Designing a minibinder against glucose-6-phosphate 1-dehydrogenase

The binder covers a surface of helices, loops and an exposed strand edge on glucose-6-phosphate 1-dehydrogenase from Acidithrix ferrooxidans. Much of this surface is hydrophobic, with charged side chains around it. All structures and binding effects here are computed predictions, not experimental findings.

Target sequence: MTRSLRGVRPDKQGTANVNHLSPCAADSLVIFGITGDLAKKMTFQALYQLELAGELNVPIIGVAEEDWSVDHLRSSVLAALKSGDEVVDKGIFDRLAKRFRYVQGDFNNPATYQALAKDLQRSSHSLYYLEIPPGLFAPVVASLDEADLLQGARVMIEKRHFGFNGG

Starting binder, 82 residues: MSEEKKKYRVEIFVRLPGAGGKILRLILENATRKELLEAVESFKELLEEVEKELEEEEEEEYDEDDEAFIAYNLIEGIKLSN

Predicted starting complex, target first:
């Protein structure tokens, strides 16, 4: 039995590509659908835990259709954290809250992406986190591309849906 | 139409409902705009078929596994700065 011979793959393909692509760290996190139920129930708690662990070092731009102020977003985050019966550390929450910005807009409106681009002027490697209905995945990705917001970026799609397909 | 000279990197993560919270992960590197949009649309269609086959579940309560999954995805997406 020769275990060393089983690992021989002088790879000129994707494996070398993976090792060669040292990931550039994202310098902005953009969350589409930040006003939705998934964010309220899950994402804000995850963000708080990342802040508590010292793992969150980027601004967070929320994008959604609701006519919210950034202060309303921050209050919504705090309310969601408190509904979990946890004692929220004020210092950790205050640091997390300062990361938030908010772009209100229709996901099919180019003006939404122009406003987003303005907030991302100093960003070279945005992470777009999509917490939106699947019918909006392609429109949002196409709109980001048309606004030249995908260069150096990563797109992540989060899909966890609880039992409702009413359209 | 000069879209073919742009190259994109996209990672798509989906937590499938049901047994063990299986994760479907798709990574596209060096994709053209056309390839990117086709992949996103195909992925949407796949999700619709999977949801139909797995029979819908109702989960009304906060799930610690879902929170950890999101935190893991965010860290992996952001990558730690050097």
């Amino acid at each position: 039995m020769t275990r060393s011979l089983r690992g021989v793959r002088p790879d000129k393909q994707g494996t070398a590509n993976v090792n060669h692509l040292s990931p550039c760290a994202a310098d902005s996190l953009v969350i589409f659908g930040i006003t939705g139920d998934l964010a309220k129930k899950m994402t804000f708690q995850a963000l708080y835990q990342l802040e508590l662990a010292g793992e969150l070092n980027v601004p967070i731009i929320g994008v959604a259709e609701e006519d919210w102020s950034v202060d309303h977003l921050r209050s919504s985050v705090l309310a969601a954290l408190k509904s979990g019966d946890e004692v929220v550390d004020k210092g950790i929450f205050d640091r997390l809250a300062k990361r938030f910005r908010y772009v209100q807009g229709d996901f099919n409106n180019p003006a939404t992406y122009q406003a987003l681009a303005k907030d991302l002027q100093r960003s070279s490697h945005s992470l777009y986190y999509l917490e939106i209905p699947p019918g909006l995945f392609a429109p949002v990705v196409a709109s980001l591309d048309e606004a030249d917001l995908l260069q150096g970026a990563r797109v992540m799609i989060e899909k966890r849906h609880f039992g409702f397909n009413g359209g | 139409m000069s879209e073919e000279k742009k190259k994109y990197r996209v990672e798509i993560f989906v937590r499938l409902p049901g047994a063990g919270g299986k994760i479907l992960r798709l990574i596209l590197e060096n994709a053209t705009r056309k390839e990117l949009l086709e992949a996103v649309e195909s992925f949407k269609e796949l999700l619709e078929e999977v949801e139909k086959e797995l029979e819908e579940e109702e989960e009304e309560e906060y799930d610690e596994d879902d929170e950890a999954f999101i935190a893991y995805n965010l860290i992996e997406g952001i990558k730690l700065s050097n």

Each candidate adds mutations to the template, the best design so far, and is compared with it. Mutations always refer to the binder.

1. Problem: Binder L47, in the first helix, grazes target F137 and K159. E56 has no steady partner, and loop residue Y62 rests on target K41 and M42. Is L47F/E56R/Y62E likely to strengthen binding? Solution: No, it is probably neutral, and the template stays. F47 packs against target F137, I157 and K159, while R56 and E62 make no lasting contact. The gain from one aromatic ring may offset the loss of another.

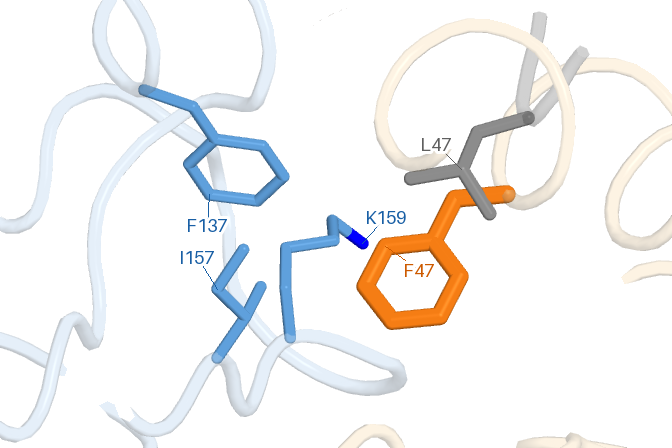
L47F beside target F137, I157 and K159, with the old side chain gray, the new one orange and target residues blue. In every panel, a dashed line is a polar contact in that particular model; the text follows the consensus of the predictions, so the two can differ.

2. Problem: Binder E11, on the first strand, forms a salt bridge with target R154 and a backbone hydrogen bond with V155. I78, in the second helix, packs on and hydrogen-bonds to target A26. Keep or toss E11S/I78L? Solution: Either would do for predicted binding, so the template stays. Both backbone bonds survive. S11 touches target R154 without the charge pairing, and L78 also reaches target L127, possibly compensating.

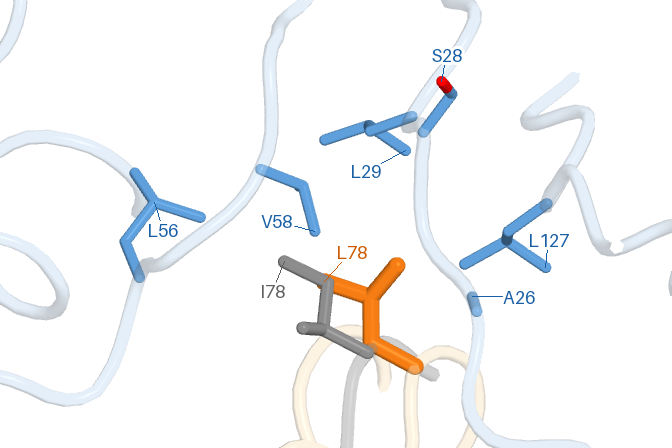
I78L near target A26, V58 and L127.

3. Problem: In the binder's loops, K6 pairs with target D145 and D148, while E58 has no steady contact. E67, in the second helix, lies against target Q45 and A46. Is predicted binding tighter or looser after K6R/E58G/E67I? Solution: Tighter, and this becomes the template. I67 adds target M42 to its contacts, while R6 and G58 have no steady partners. Replacing a charge with a hydrophobic group beside methionine and alanine plausibly helps, though the mutations are not tested separately.

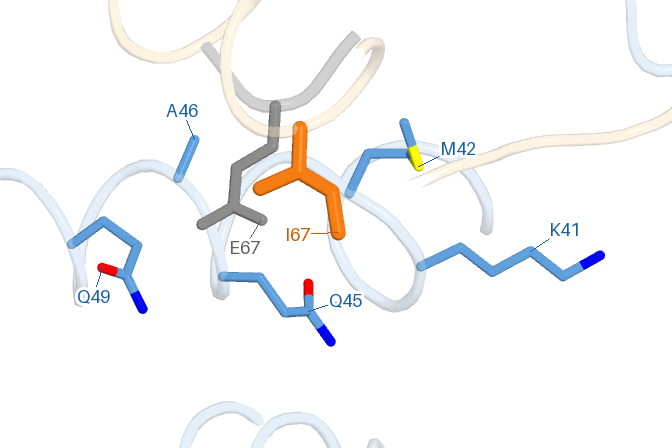
E67I beside target M42, Q45 and A46.

4. Problem: Binder E55, in the first helix, touches target H161, and Y62 now rests on target K41, M42 and F162. Is E55N/Y62V likely to strengthen binding? Solution: No, little change is predicted, and the template stands. N55 loses its contact, while V62 keeps the tyrosine's partners. Together with candidate 1, this suggests that position 62 does not need a ring.

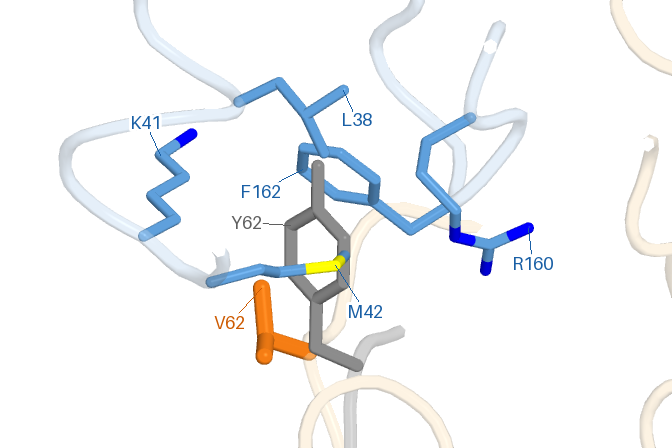
Y62V beside target K41, M42 and F162.

5. Problem: Binder loop residue P17 has no steady partner, and D66 touches target M42. Keep or toss P17S/D66S? Solution: Either, as modelled binding is about the same; the template is retained. S17 stays free of the target and S66 still touches target M42. The aspartate's salt bridge to target R160 was already lost in candidate 3, so its charge may have little to offer.

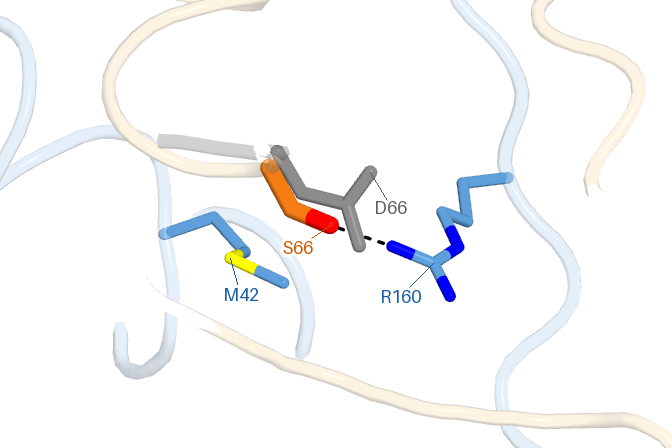
D66S near target M42 and R160.

6. Problem: Binder L37, in the first helix, packs on target V141 and A142, and N73, in the second, on target M156. Should we expect tighter or looser binding after L37F/N73H? Solution: Neither, really, so the template stays. F37 extends to target A138, but H73 only brushes target M156, and binder R33 loses its salt bridge to target E146. These gains and losses may cancel.

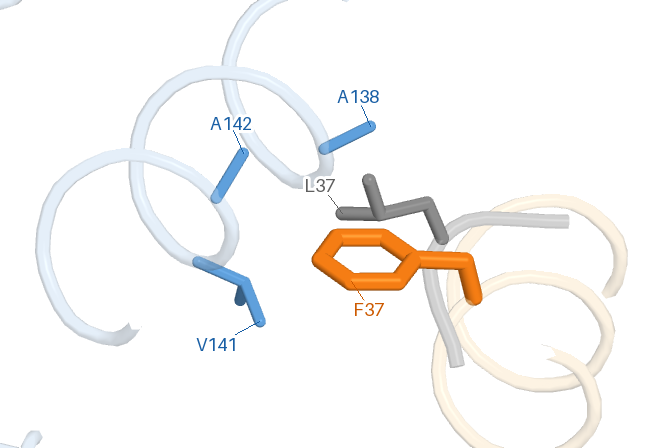
L37F against target A138, V141 and A142.

7. Problem: In the binder's tail, L80 leans on target R154, and N82 has no steady contact. Is L80A/N82D likely to strengthen binding? Solution: Yes, likely, and both mutations carry forward. The binder shifts, with A80 against target A25 and D82 just reaching target P23. Binder E11 now packs on target R154, and binder F13 gains a backbone hydrogen bond to target V155. A smaller, more acidic tail may let the strands pair better near the arginine.

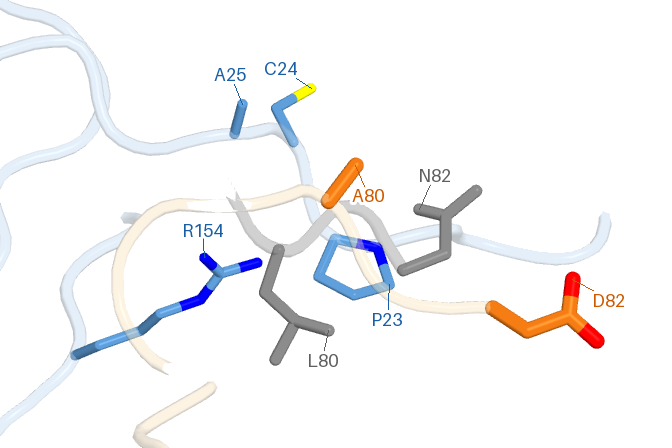
L80A/N82D near target P23, A25 and R154, with the old binder laid onto the new pose.

8. Problem: Binder loop residue D63 has no steady partner. G77, in the second helix, hydrogen-bonds through its backbone to target R154. Keep or toss D63E/G77A? Solution: Keep; predicted binding improves, giving a new template. A77 retains the bond and packs on target L127, while E63 only skims target M42. Alanine favors a helix more than glycine does, and its methyl may fill a small gap, although E63 could also contribute.

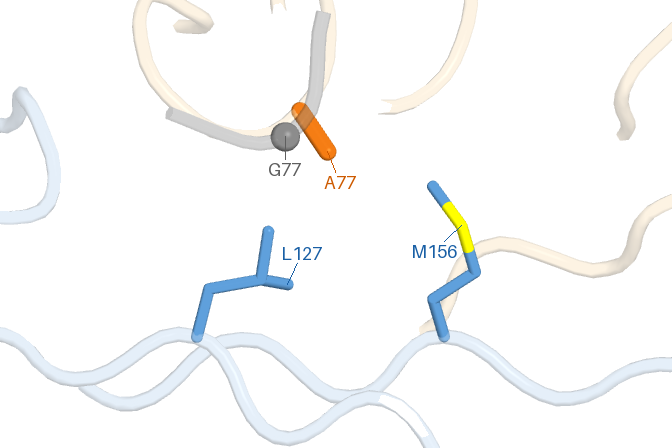
G77A beside target L127 and M156.

9. Problem: Binder L47 now packs on target I157, E158 and K159. I70, in the second helix, sits on target M42 and A46. Is modelled binding tighter or looser after L47A/I70L? Solution: Looser, so both are dropped. A47 touches target P134 and K159 but no longer I157. L70 adds target T43 and Y129, yet the binder shifts and its E11 loses a backbone bond to target A153. Lost bulk at 47 or altered branching at 70 could be responsible.

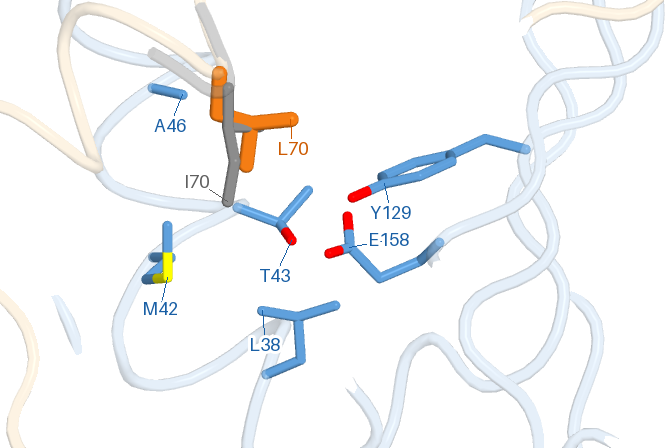
I70L among target M42, T43, A46 and Y129.

10. Problem: In the binder's first helix, K44 lies on target P134 and F137, and E51 on target K159 and F162. Is K44L/E51L likely to strengthen binding? Solution: Yes, likely, and this is the new template. L44 packs on target F137 and A138, and L51 on target K159. Binder I12 also settles against target V141, V155 and I157. Leucines probably suit these nonpolar surfaces, including the lysine's hydrocarbon stem, better than charged residues do, though neither is tested alone.

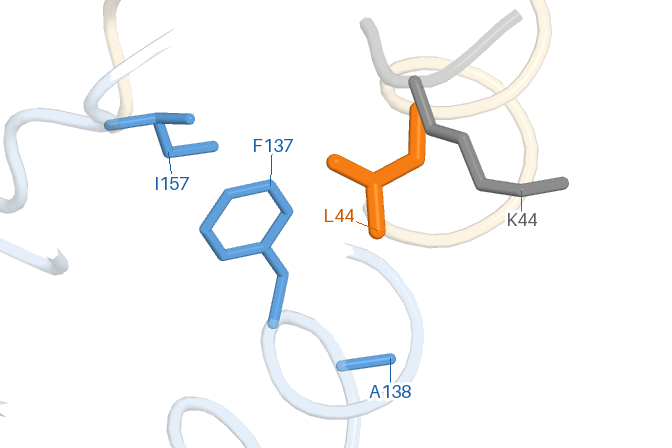
K44L near target F137, A138 and I157, with the old binder laid onto the new pose.

11. Problem: Binder E11 still pairs with target R154 and V155, and L74, in the second helix, packs on target Y129. Keep or toss E11S/L74I? Solution: Toss; binding is predicted to worsen. S11 keeps the backbone bond but gives up the salt bridge. I74 adds target L50, while binder L44 slips off target A138. The missing charge may matter, as may isoleucine's branching close to the helix backbone.

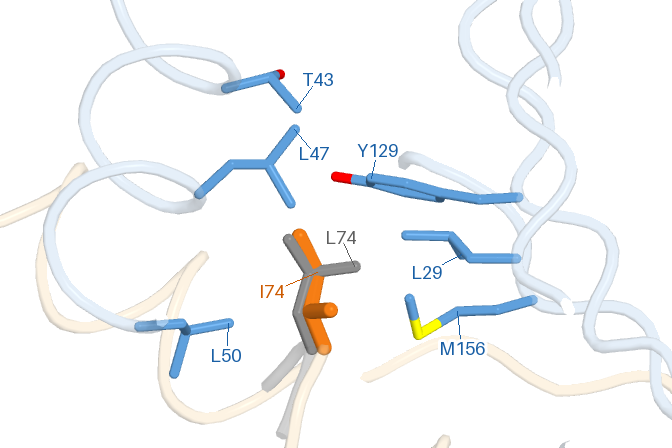
L74I near target L50 and Y129.

12. Problem: Binder E11 forms a salt bridge with target R154, and K79, in the second helix, forms one with target E55. Is predicted binding tighter or looser after E11S/K79N? Solution: Looser, and the template stays. Both bridges disappear, and N79 scarcely reaches target A25. Lost charge pairing is a reasonable explanation, but E11S was tolerated in candidate 2, so its cost may depend on the template or the accompanying mutation.

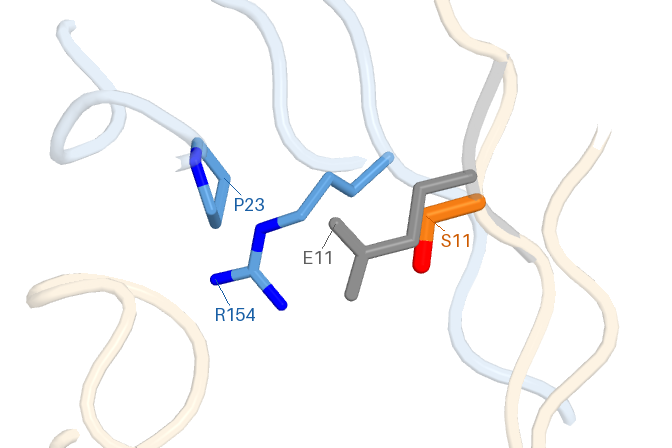
E11S near target P23 and R154.

13. Problem: In the binder's first helix, E41 grazes target A138 and E48 has no steady contact. Is E41M/E48Y likely to strengthen binding? Solution: No, it probably weakens it greatly, and both are discarded. M41 packs on target A138 and A142, and Y48 on target P134 and G135. However, the binder moves, separating its R6, Y8 and I12 from target D145, L150 and V141, respectively. The added bulk may lever it out of a better fit.

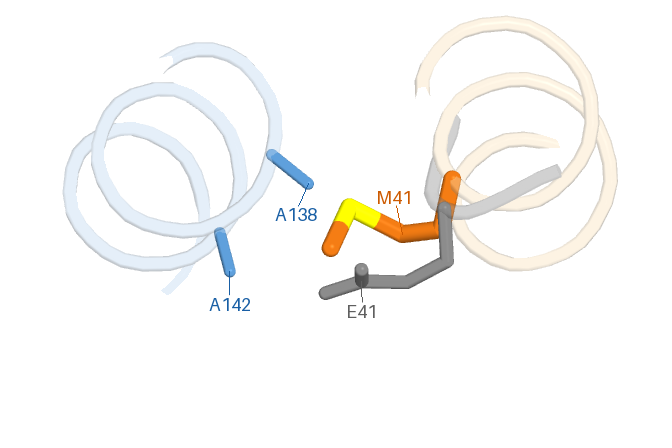
E41M beside target A138 and A142, with the old binder laid onto the new pose.

14. Problem: Binder I70 packs on target M42, A46 and R160. I78 packs on target V58 and bonds through its backbone to A26. Keep or toss I70L/I78L? Solution: Toss; predicted binding is far worse. L70 trades target R160 for T43 and Y129. L78 keeps its backbone bond but trades target V58 for L127, and binder A77 loses target M156. Reshaping both side chains may unseat the helix. I70L is the stronger suspect, since it also appears in candidate 9, whereas I78L was tolerated in candidate 2.

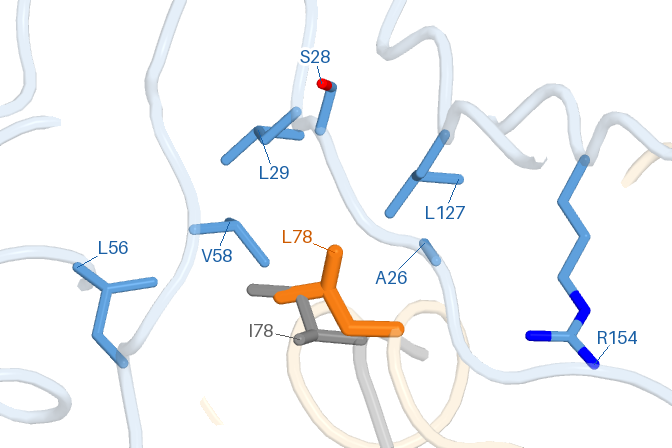
I78L among target A26, V58, L127 and R154.

15. Problem: Binder V40, in the first helix, touches target A138. In the second, L74 touches target Y129, and I75 touches target L50 and E55. Should we expect tighter or looser binding after V40I/L74I/I75Y? Solution: Looser, so the template stands. I40 adds target V141, I74 adds target L50, and Y75 keeps the same partners. Binder K79 loses its bridge to target E55, and binder L44 leaves target A138. L74I recurs from candidate 11, which hints that leucine fits better without proving it.

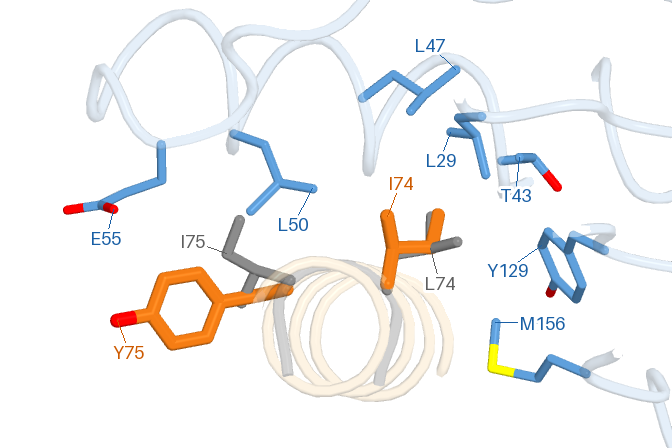
L74I/I75Y near target L50, E55 and Y129.

16. Problem: Neither binder R15, on the first strand, nor loop residue K22 has a steady target partner. Is R15Q/K22N likely to strengthen binding? Solution: No, it probably weakens it, and neither is kept. Q15 forms a backbone hydrogen bond with target K159, and N22 brushes target K12. The local contacts do not explain the decline. It may stem from a shift that parts binder A77 from target M156 and binder D82 from target R154.

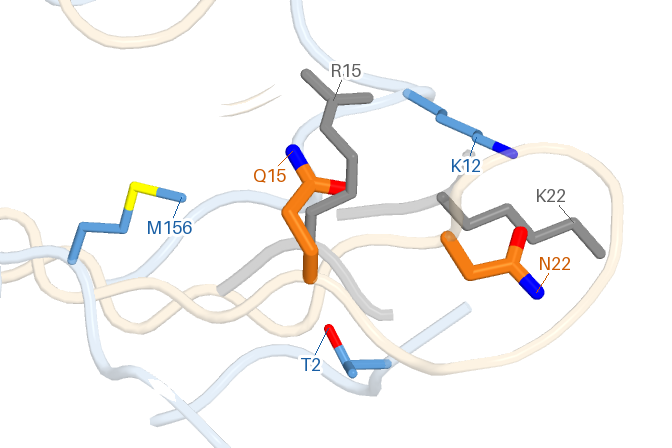
R15Q/K22N with target T2, K12 and M156.

The best design is candidate 10, carrying K6R/K44L/E51L/E58G/D63E/E67I/G77A/L80A/N82D. Its interface is confidently modelled, and it is predicted to bind far better than the starting design.

Final binder: MSEEKRKYRVEIFVRLPGAGGKILRLILENATRKELLEAVESFLELLEEVLKELEEEGEEEYEEDDIAFIAYNLIEAIKASD

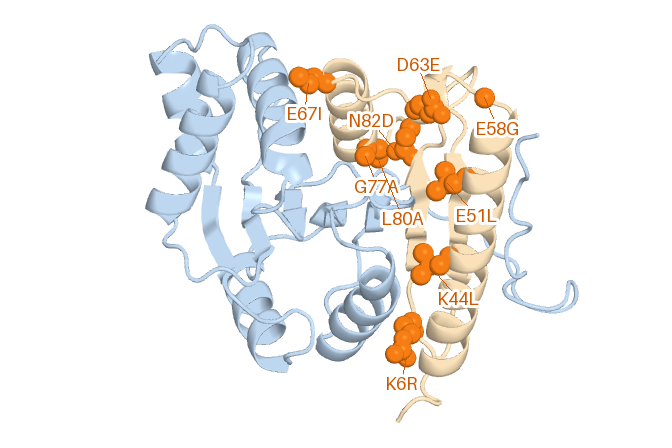
The final complex, with the target pale blue, the binder pale orange and side chains that differ from the start as orange spheres.

The predictions favor a binder strand that pairs with target V155 and I157, with hydrophobic I12, F13 and V14 packing alongside. On the binder's first helix, they favor aliphatic residues at 37, 40 and 44 over target F137, A138 and A142, and leucine at 51 against target K159. On the second, they favor isoleucine at 67 and 70 over target M42 and A46, leucine at 74 against target Y129, and alanine at 77 beside target L127 and M156.

Around this core, the favored design has a small residue at 80 and complementary charges: binder E11 and D82 for target R154, binder R6 and R33 for target D145, and binder K79 for target E55. The predictions argue against removing the charges at 11 and 79 together, or at 15 and 22 together, and against adding bulk at both 41 and 48. They also discourage swapping leucine and isoleucine at 70 or 74, although these mutations appear only in combinations. An added contact seems worthwhile only when the rest of the interface stays well seated.